# Side-chain changes in a minibinder against bacterial mycothiol acetyltransferase

Target, mycothiol acetyltransferase: MATTRTATSADLRFMVHVLCLAVGGPSGPLSVQECHDDPVLAHYLDLWTPSQIGLICSAEGRPVGACWLTLRPAEDPGLGYVAPGIPELIIGIAPDAREQGHGSFLLASTLQAADAAGVRSVSLAVDAEDLRTAALFQNAGFTAVGHNGDRTIMLRVA

Starting binder: MLSLKEIFELFLKANPDIRKEFERRKEEIRRRKGEVTYSDILKLIVEFVKKYEDKYFDFNREVRKKENQ

Here is the predicted structure of the unmutated complex.
Amino acid sequence: MATTRTATSADLRFMVHVLCLAVGGPSGPLSVQECHDDPVLAHYLDLWTPSQIGLICSAEGRPVGACWLTLRPAEDPGLGYVAPGIPELIIGIAPDAREQGHGSFLLASTLQAADAAGVRSVSLAVDAEDLRTAALFQNAGFTAVGHNGDRTIMLRVA
Amino acid sequence: MLSLKEIFELFLKANPDIRKEFERRKEEIRRRKGEVTYSDILKLIVEFVKKYEDKYFDFNREVRKKENQ
Repeated sequence: MATTRTATSADLRFMVHVLCLAVGGPSGPLSVQECHDDPVLAHYLDLWTPSQIGLICSAEGRPVGACWLTLRPAEDPGLGYVAPGIPELIIGIAPDAREQGHGSFLLASTLQAADAAGVRSVSLAVDAEDLRTAALFQNAGFTAVGHNGDRTIMLRVA
Repeated sequence: MLSLKEIFELFLKANPDIRKEFERRKEEIRRRKGEVTYSDILKLIVEFVKKYEDKYFDFNREVRKKENQ
């Protein structure tokens, strides 16, 4: 059985690994060094604070994933940038915990927390070839609204 | 990097018939609600992106290419 809890500063090390999973490609996750060295990637966590929406998903007594929103300034857009004031969402599930519904559960829980906090719009980027993950976001209310290289930008408006 | 709204404004400028339709829909929202909020605009943009999907995405791709030049 999976549960979620609010992410705190104590979770940042775990969230770095989740970031590397989330922004990785067909060759697997990026290294921690690669995510750290690219400001576009690093700023998803460097600009995140516990006052922003973030959840940790646990299963079988251990963390298996994280999902969080980072508000980025217009001059420092992320991969899924849509407009000033719209935070970008990062989500990742550990490979050994995938395909058990944890991603869907974590995403829904995070969006419910965002809705409760008055966050009216959320965007993200997904690999254009990752049709399964795109469908997961579509089922959660996201719509494709543009491209960023090999990624599709998706937007959810509550 | 251009925002969704900025790209969509360029799209509307390039497609006057679609722009006329978009403005009519904004006026309908104003009549019903008394105002048009930022959230209303984003929802309407999403609706139009879906309605004109192929044309919009071809346009979006070309704008993004020019940003990288």

All structures and outcomes below were predicted by computation, and none was measured.

## The target's C-terminus and V82 loop

Against the starting design, S39T likely won on binding. S39, in the binder's third helix, had grazed target V157 and A158, and threonine extended this light contact to R120. Its extra methyl group may have helped, although binder L42 loosened from V157 and binder M1 traded target P77 for N148. This variant became the incumbent.

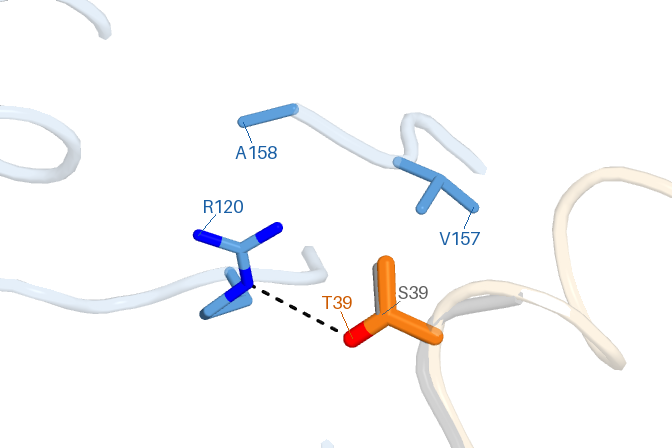
S39T near target R120, V157 and A158, with the old side chain gray, the new one orange and target residues blue. Each close-up shows one of several predicted models, with close polar atoms joined by dashes; the text counts only contacts that most of the models share.

Predicted binding under L4G with N60H was severely impaired. L4, in the binder's first helix, had rested against target V82 and V145 and formed a backbone-to-backbone hydrogen bond with V82. N60, in the third helix, had bonded to the backbone of target H147. The variant could not be placed reliably. Glycine removes a hydrophobic anchor, but neither mutation was tested alone.

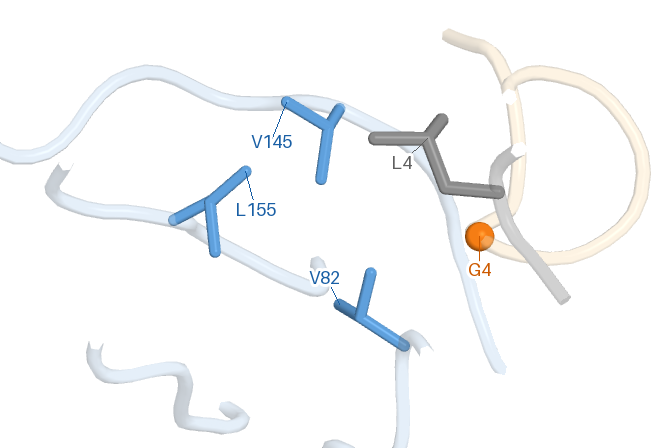
L4G beside target V82, V145 and L155.

## The third helix along the target's strands

Under Y38M with K50E, the computed affinity moved sharply downward. Binder Y38 had brushed target A83, P84 and I86, whereas methionine found no lasting partner. Position 50 still lay against target T143, with its charge reversed. Either the lost ring or the new acid could have been responsible.

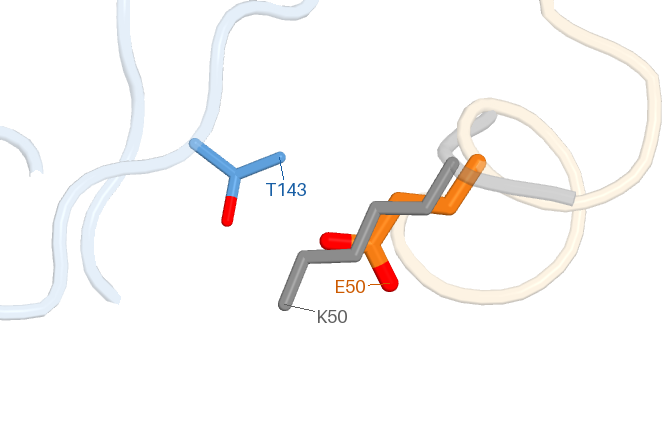
K50E beside target T143.

With F57G, the binder was predicted to grip about as well as the incumbent. The ring had covered target A144, V145 and G146, while glycine only skimmed H147, against which binder N60 now settled. The ring thus appeared dispensable, but the mutation was not carried forward.

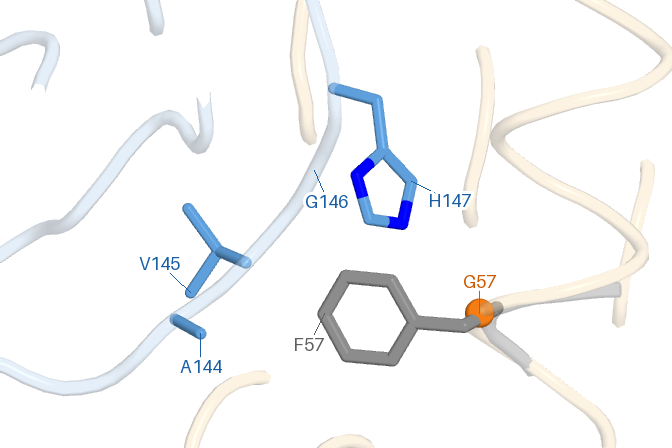
F57G with target A144, V145, G146 and H147.

Following K43S, modelled binding was greatly reduced. Binder K43 had lain along target V157 and hydrogen-bonded to the backbone of the terminal A158. Serine kept only a faint contact with V157, and binder M1 left target N148. This site probably needed lysine's combination of a long nonpolar stem and a hydrogen-bonding tip.

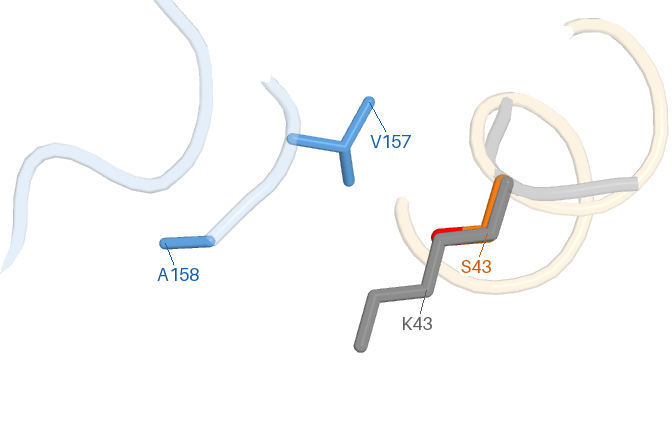
K43S beside target V157 and A158.

Against the incumbent, L42W with R64L likely lost by a wide margin. Binder L42 had lightly met target I86, S121 and V157, whereas tryptophan pressed against V82, A83, I86, L155 and V157. L64 touched target H147 but lacked arginine's bond to its backbone. The binder's N-terminus also shifted: M1 and S3 lost contacts, while L4 and K5 gained some. Broader contact did not compensate, perhaps because the bulky ring displaced the binder.

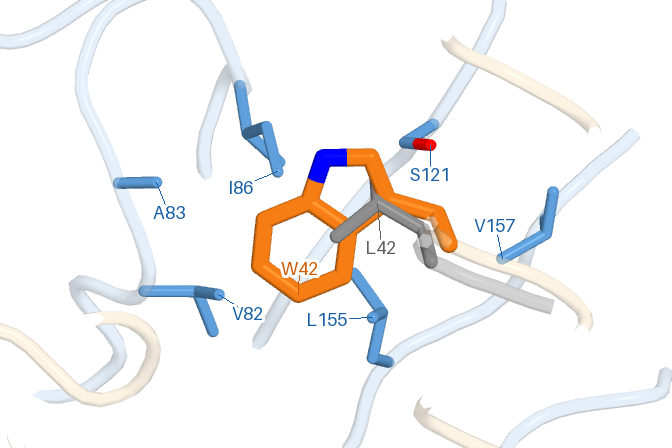
L42W among target V82, A83, I86, S121, L155 and V157.

## The hydrophobic contacts of the first and third helices

Predicted binding under L4E was heavily impaired, and no dependable binding arrangement emerged. Glutamate put a charge where the binder's leucine had met target V82 and V145. As a single mutation, it suggested that this site needs a hydrophobic side chain, in keeping with the earlier glycine variant.

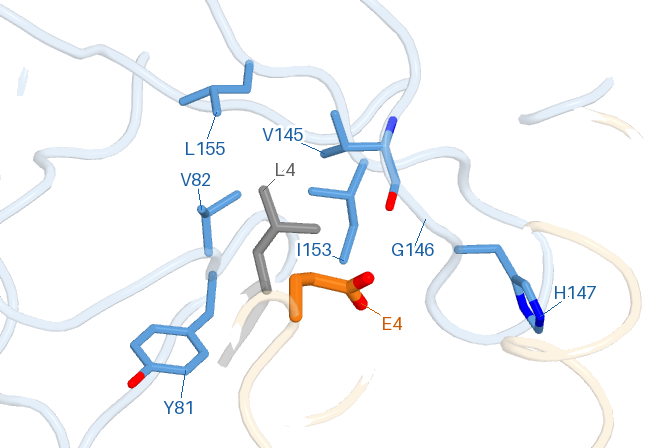
L4E laid onto the earlier design's pose, with target Y81, V82, V145, G146, H147, I153 and L155.

Under L42V with R64M, the expected affinity fell steeply, and the binder's position on the target became uncertain. Valine has less reach toward target I86, S121 and V157 and suits a helix less well than leucine. Methionine cannot reproduce arginine's bond to the backbone of target H147. The two effects could not be separated.

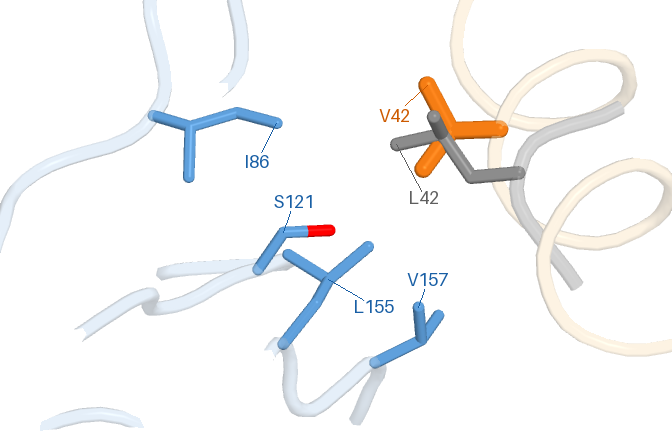
L42V near target I86, S121, L155 and V157.

With L4P and K50V, the binder was predicted to grip far worse, again without a trustworthy placement. Proline lacks the amide hydrogen that binder L4 may have used in pairing with target V82. Valine also shortened the side chain that had reached target T143, so the loss could not be assigned to proline alone.

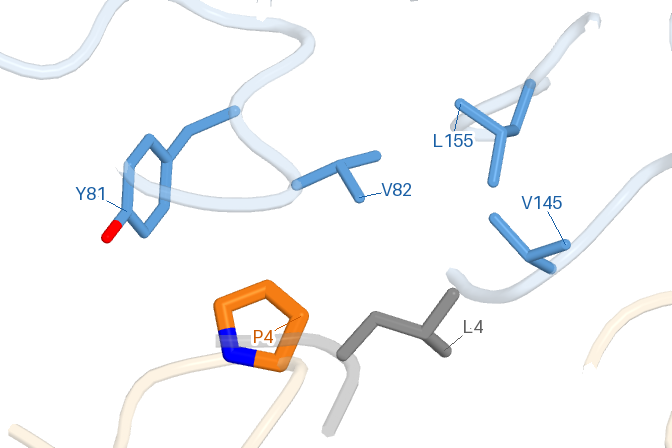
L4P laid onto the earlier design's pose, with target Y81, V82, V145 and L155.

Following S3K, computed binding was much weaker. S3, in the binder's N-terminal loop, had sat against target A83, whereas lysine only grazed Y81, V82 and P84. Binder M1 lost target Y81, and binder N60 lost its bond to target H147. A long, charged side chain apparently fitted poorly against this loop.

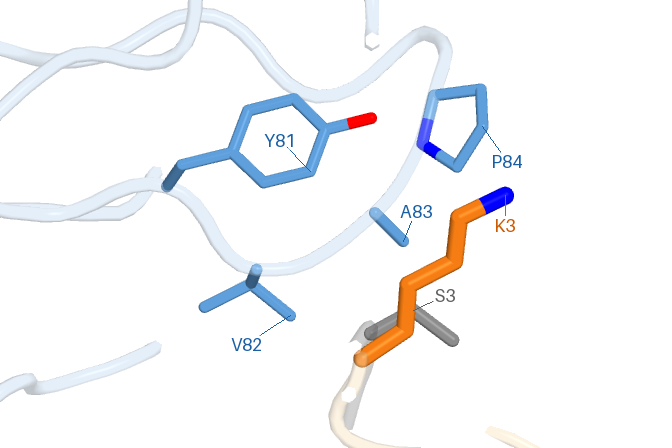
S3K beside target Y81, V82, A83 and P84.

Against the incumbent, K43L with R61P likely lost heavily. Leucine preserved the contact with target V157 but not the bond to A158. Binder R61 had leaned on target H147, which proline did not, and binder N60 lost its bond there as well. Proline may have distorted the helix, though the missing bond at position 43 would also fit the K43S result.

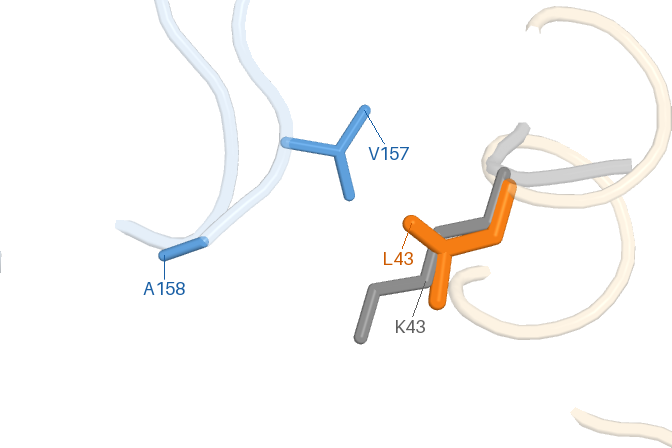
K43L beside target V157 and A158.

Predicted binding under V46E was strongly impaired. Binder V46 had rested on target T143, and glutamate reached further, to L155 and V157. The added contacts placed a carboxylate against hydrophobic side chains, which probably cost it hydration without supplying a countercharge.

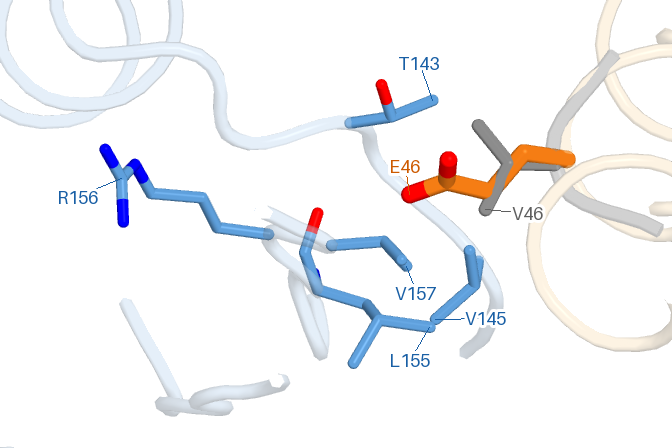
V46E with target T143, V145, L155, R156 and V157.

## The V145–H147 strand and its neighbors

Under V49Y with R61S, the modelled affinity dropped markedly. Binder V49 had only skimmed target A144 and V145, while tyrosine lay firmly against V145. S61 hydrogen-bonded to target H147 in place of arginine's packing. The binder's N-terminus shifted as in the L42W variant, with M1 losing target Y81 and N148 and S3 losing A83. Crowding by tyrosine was a possible but unproven cause.

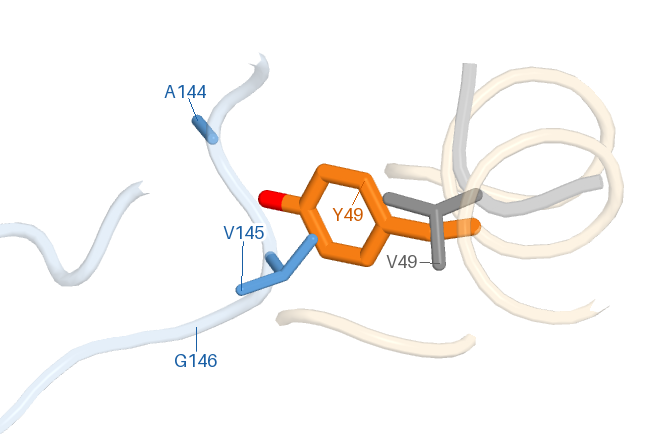
V49Y beside target A144, V145 and G146.

With R64S, the binder was predicted to grip worse. Serine no longer engaged the target, and the bonds from binder positions 64 and 60 to the backbone of target H147 both disappeared, as did the contact of binder M1 with target N148. A new bond from binder Y38 to the backbone of target P84 evidently did not offset these losses.

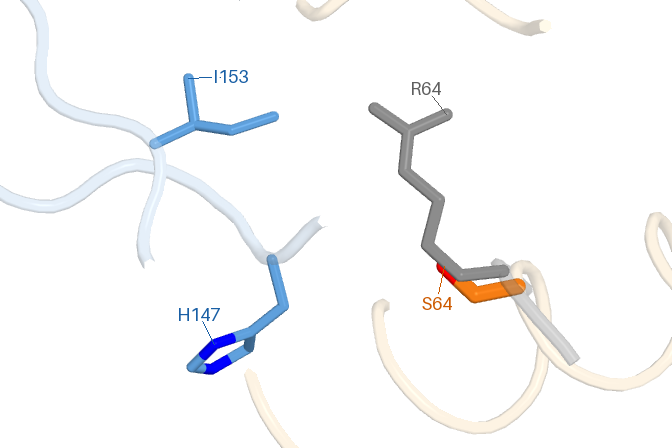
R64S near target H147 and I153.

Following Y38V with Y56R, expected binding was drastically reduced, and the complex could not be modelled with confidence. Binder Y56 had lain against target V145 and bonded to its backbone, while Y38 had brushed the loop around target P84. Both aromatic rings were removed together, leaving their separate contributions unknown.

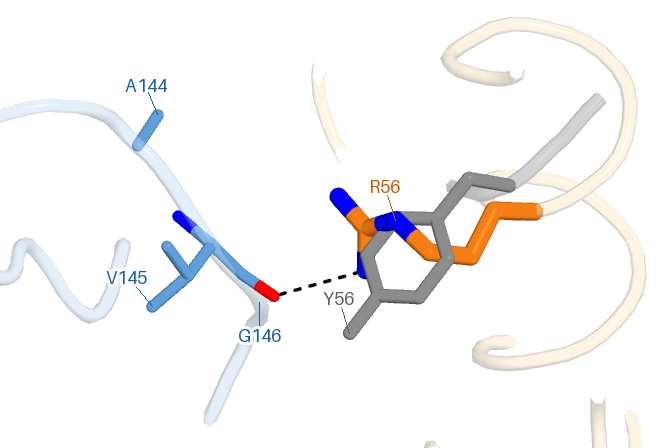
Y56R beside target A144, V145 and G146.

Against the incumbent, F57R likely lost on binding. Arginine gave up the ring's contacts with target A144, V145 and G146 and only skimmed H147. Glycine had done the same without penalty, so contacts did not explain the loss. The added charge may have been unwelcome here.

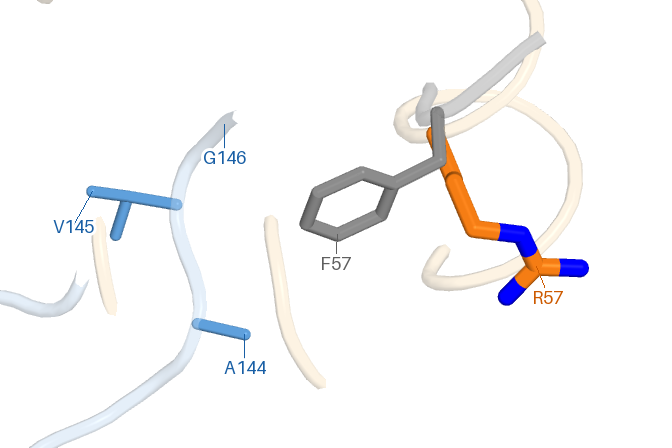
F57R beside target A144, V145 and G146.

## The binder's N-terminus and the target backbone

Predicted binding under S3L was impaired, though less than under S3K. Leucine settled against target Y81 instead of A83. As with lysine, binder M1 lost Y81 and binder N60 lost its bond to target H147. Both results suggested that position 3 suits a small side chain.

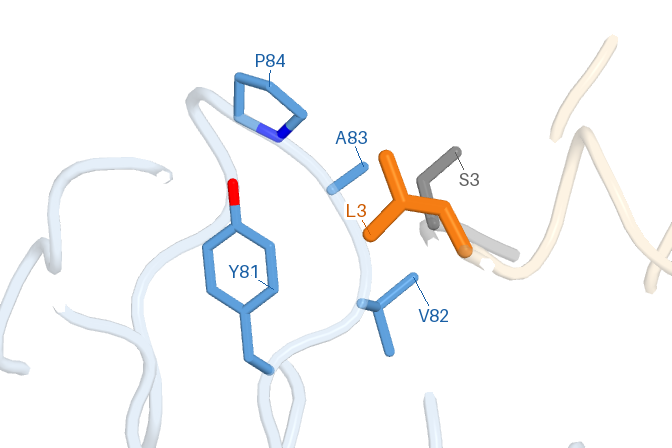
S3L beside target Y81, V82, A83 and P84.

Under K5P with N60Q, the computed affinity moved upward. Binder K5 had lacked a stable partner, whereas proline, which is well tolerated at the start of a helix, rested against target A83. Glutamine, one methylene longer than asparagine, bonded to the backbones of both target V145 and H147. Binder Y56 and R64 lost their respective bonds to these residues, and binder M1 left target N148. Either mutation could have supplied the gain, and both were carried forward.

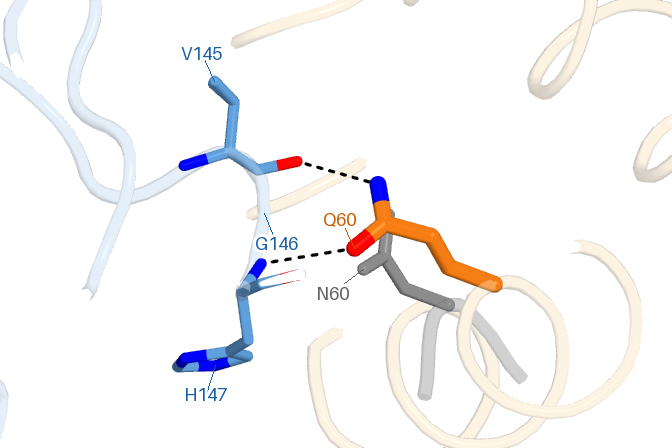
N60Q beside target V145, G146 and H147.

## The resulting interface

The best design combined K5P, S39T and N60Q. It was predicted to bind far better than the starting design, with a confidently modelled interface.

Final binder: MLSLPEIFELFLKANPDIRKEFERRKEEIRRRKGEVTYTDILKLIVEFVKKYEDKYFDFQREVRKKENQ

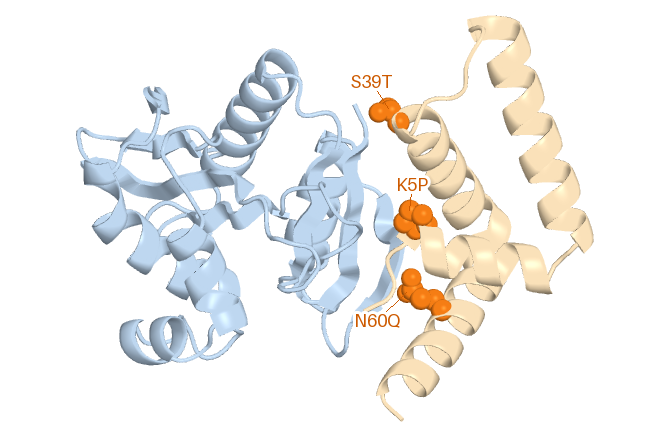
The whole final complex, with the target pale blue, the binder pale orange and side chains that differ from the start shown as orange spheres.

At the target's Y81–A83 loop, the predictions favored a small residue at binder position 3 and leucine at 4, which paired with the V82 backbone and bridged V82 and V145. Along the third helix, they favored threonine at 39 near target R120, a compact nonpolar residue at 46 against target T143, and lysine at 43 to span target V157 and the A158 backbone. Leucine at 42 and lysine at 50 also appeared worth keeping, although they were changed only in double mutants.

The predictions further favored hydrogen bonds to the backbone of target V145 and H147, finally supplied by glutamine at binder position 60, which arrived together with proline at 5. The ring at 57 appeared optional. They disfavored acids at 4 and 46, long side chains at 3, arginine at 57, and serine at 43 or 64. Variants with large aromatics at 42 or 49 also fared poorly despite added contacts, suggesting that this target rewards matched size and polarity more than bulk.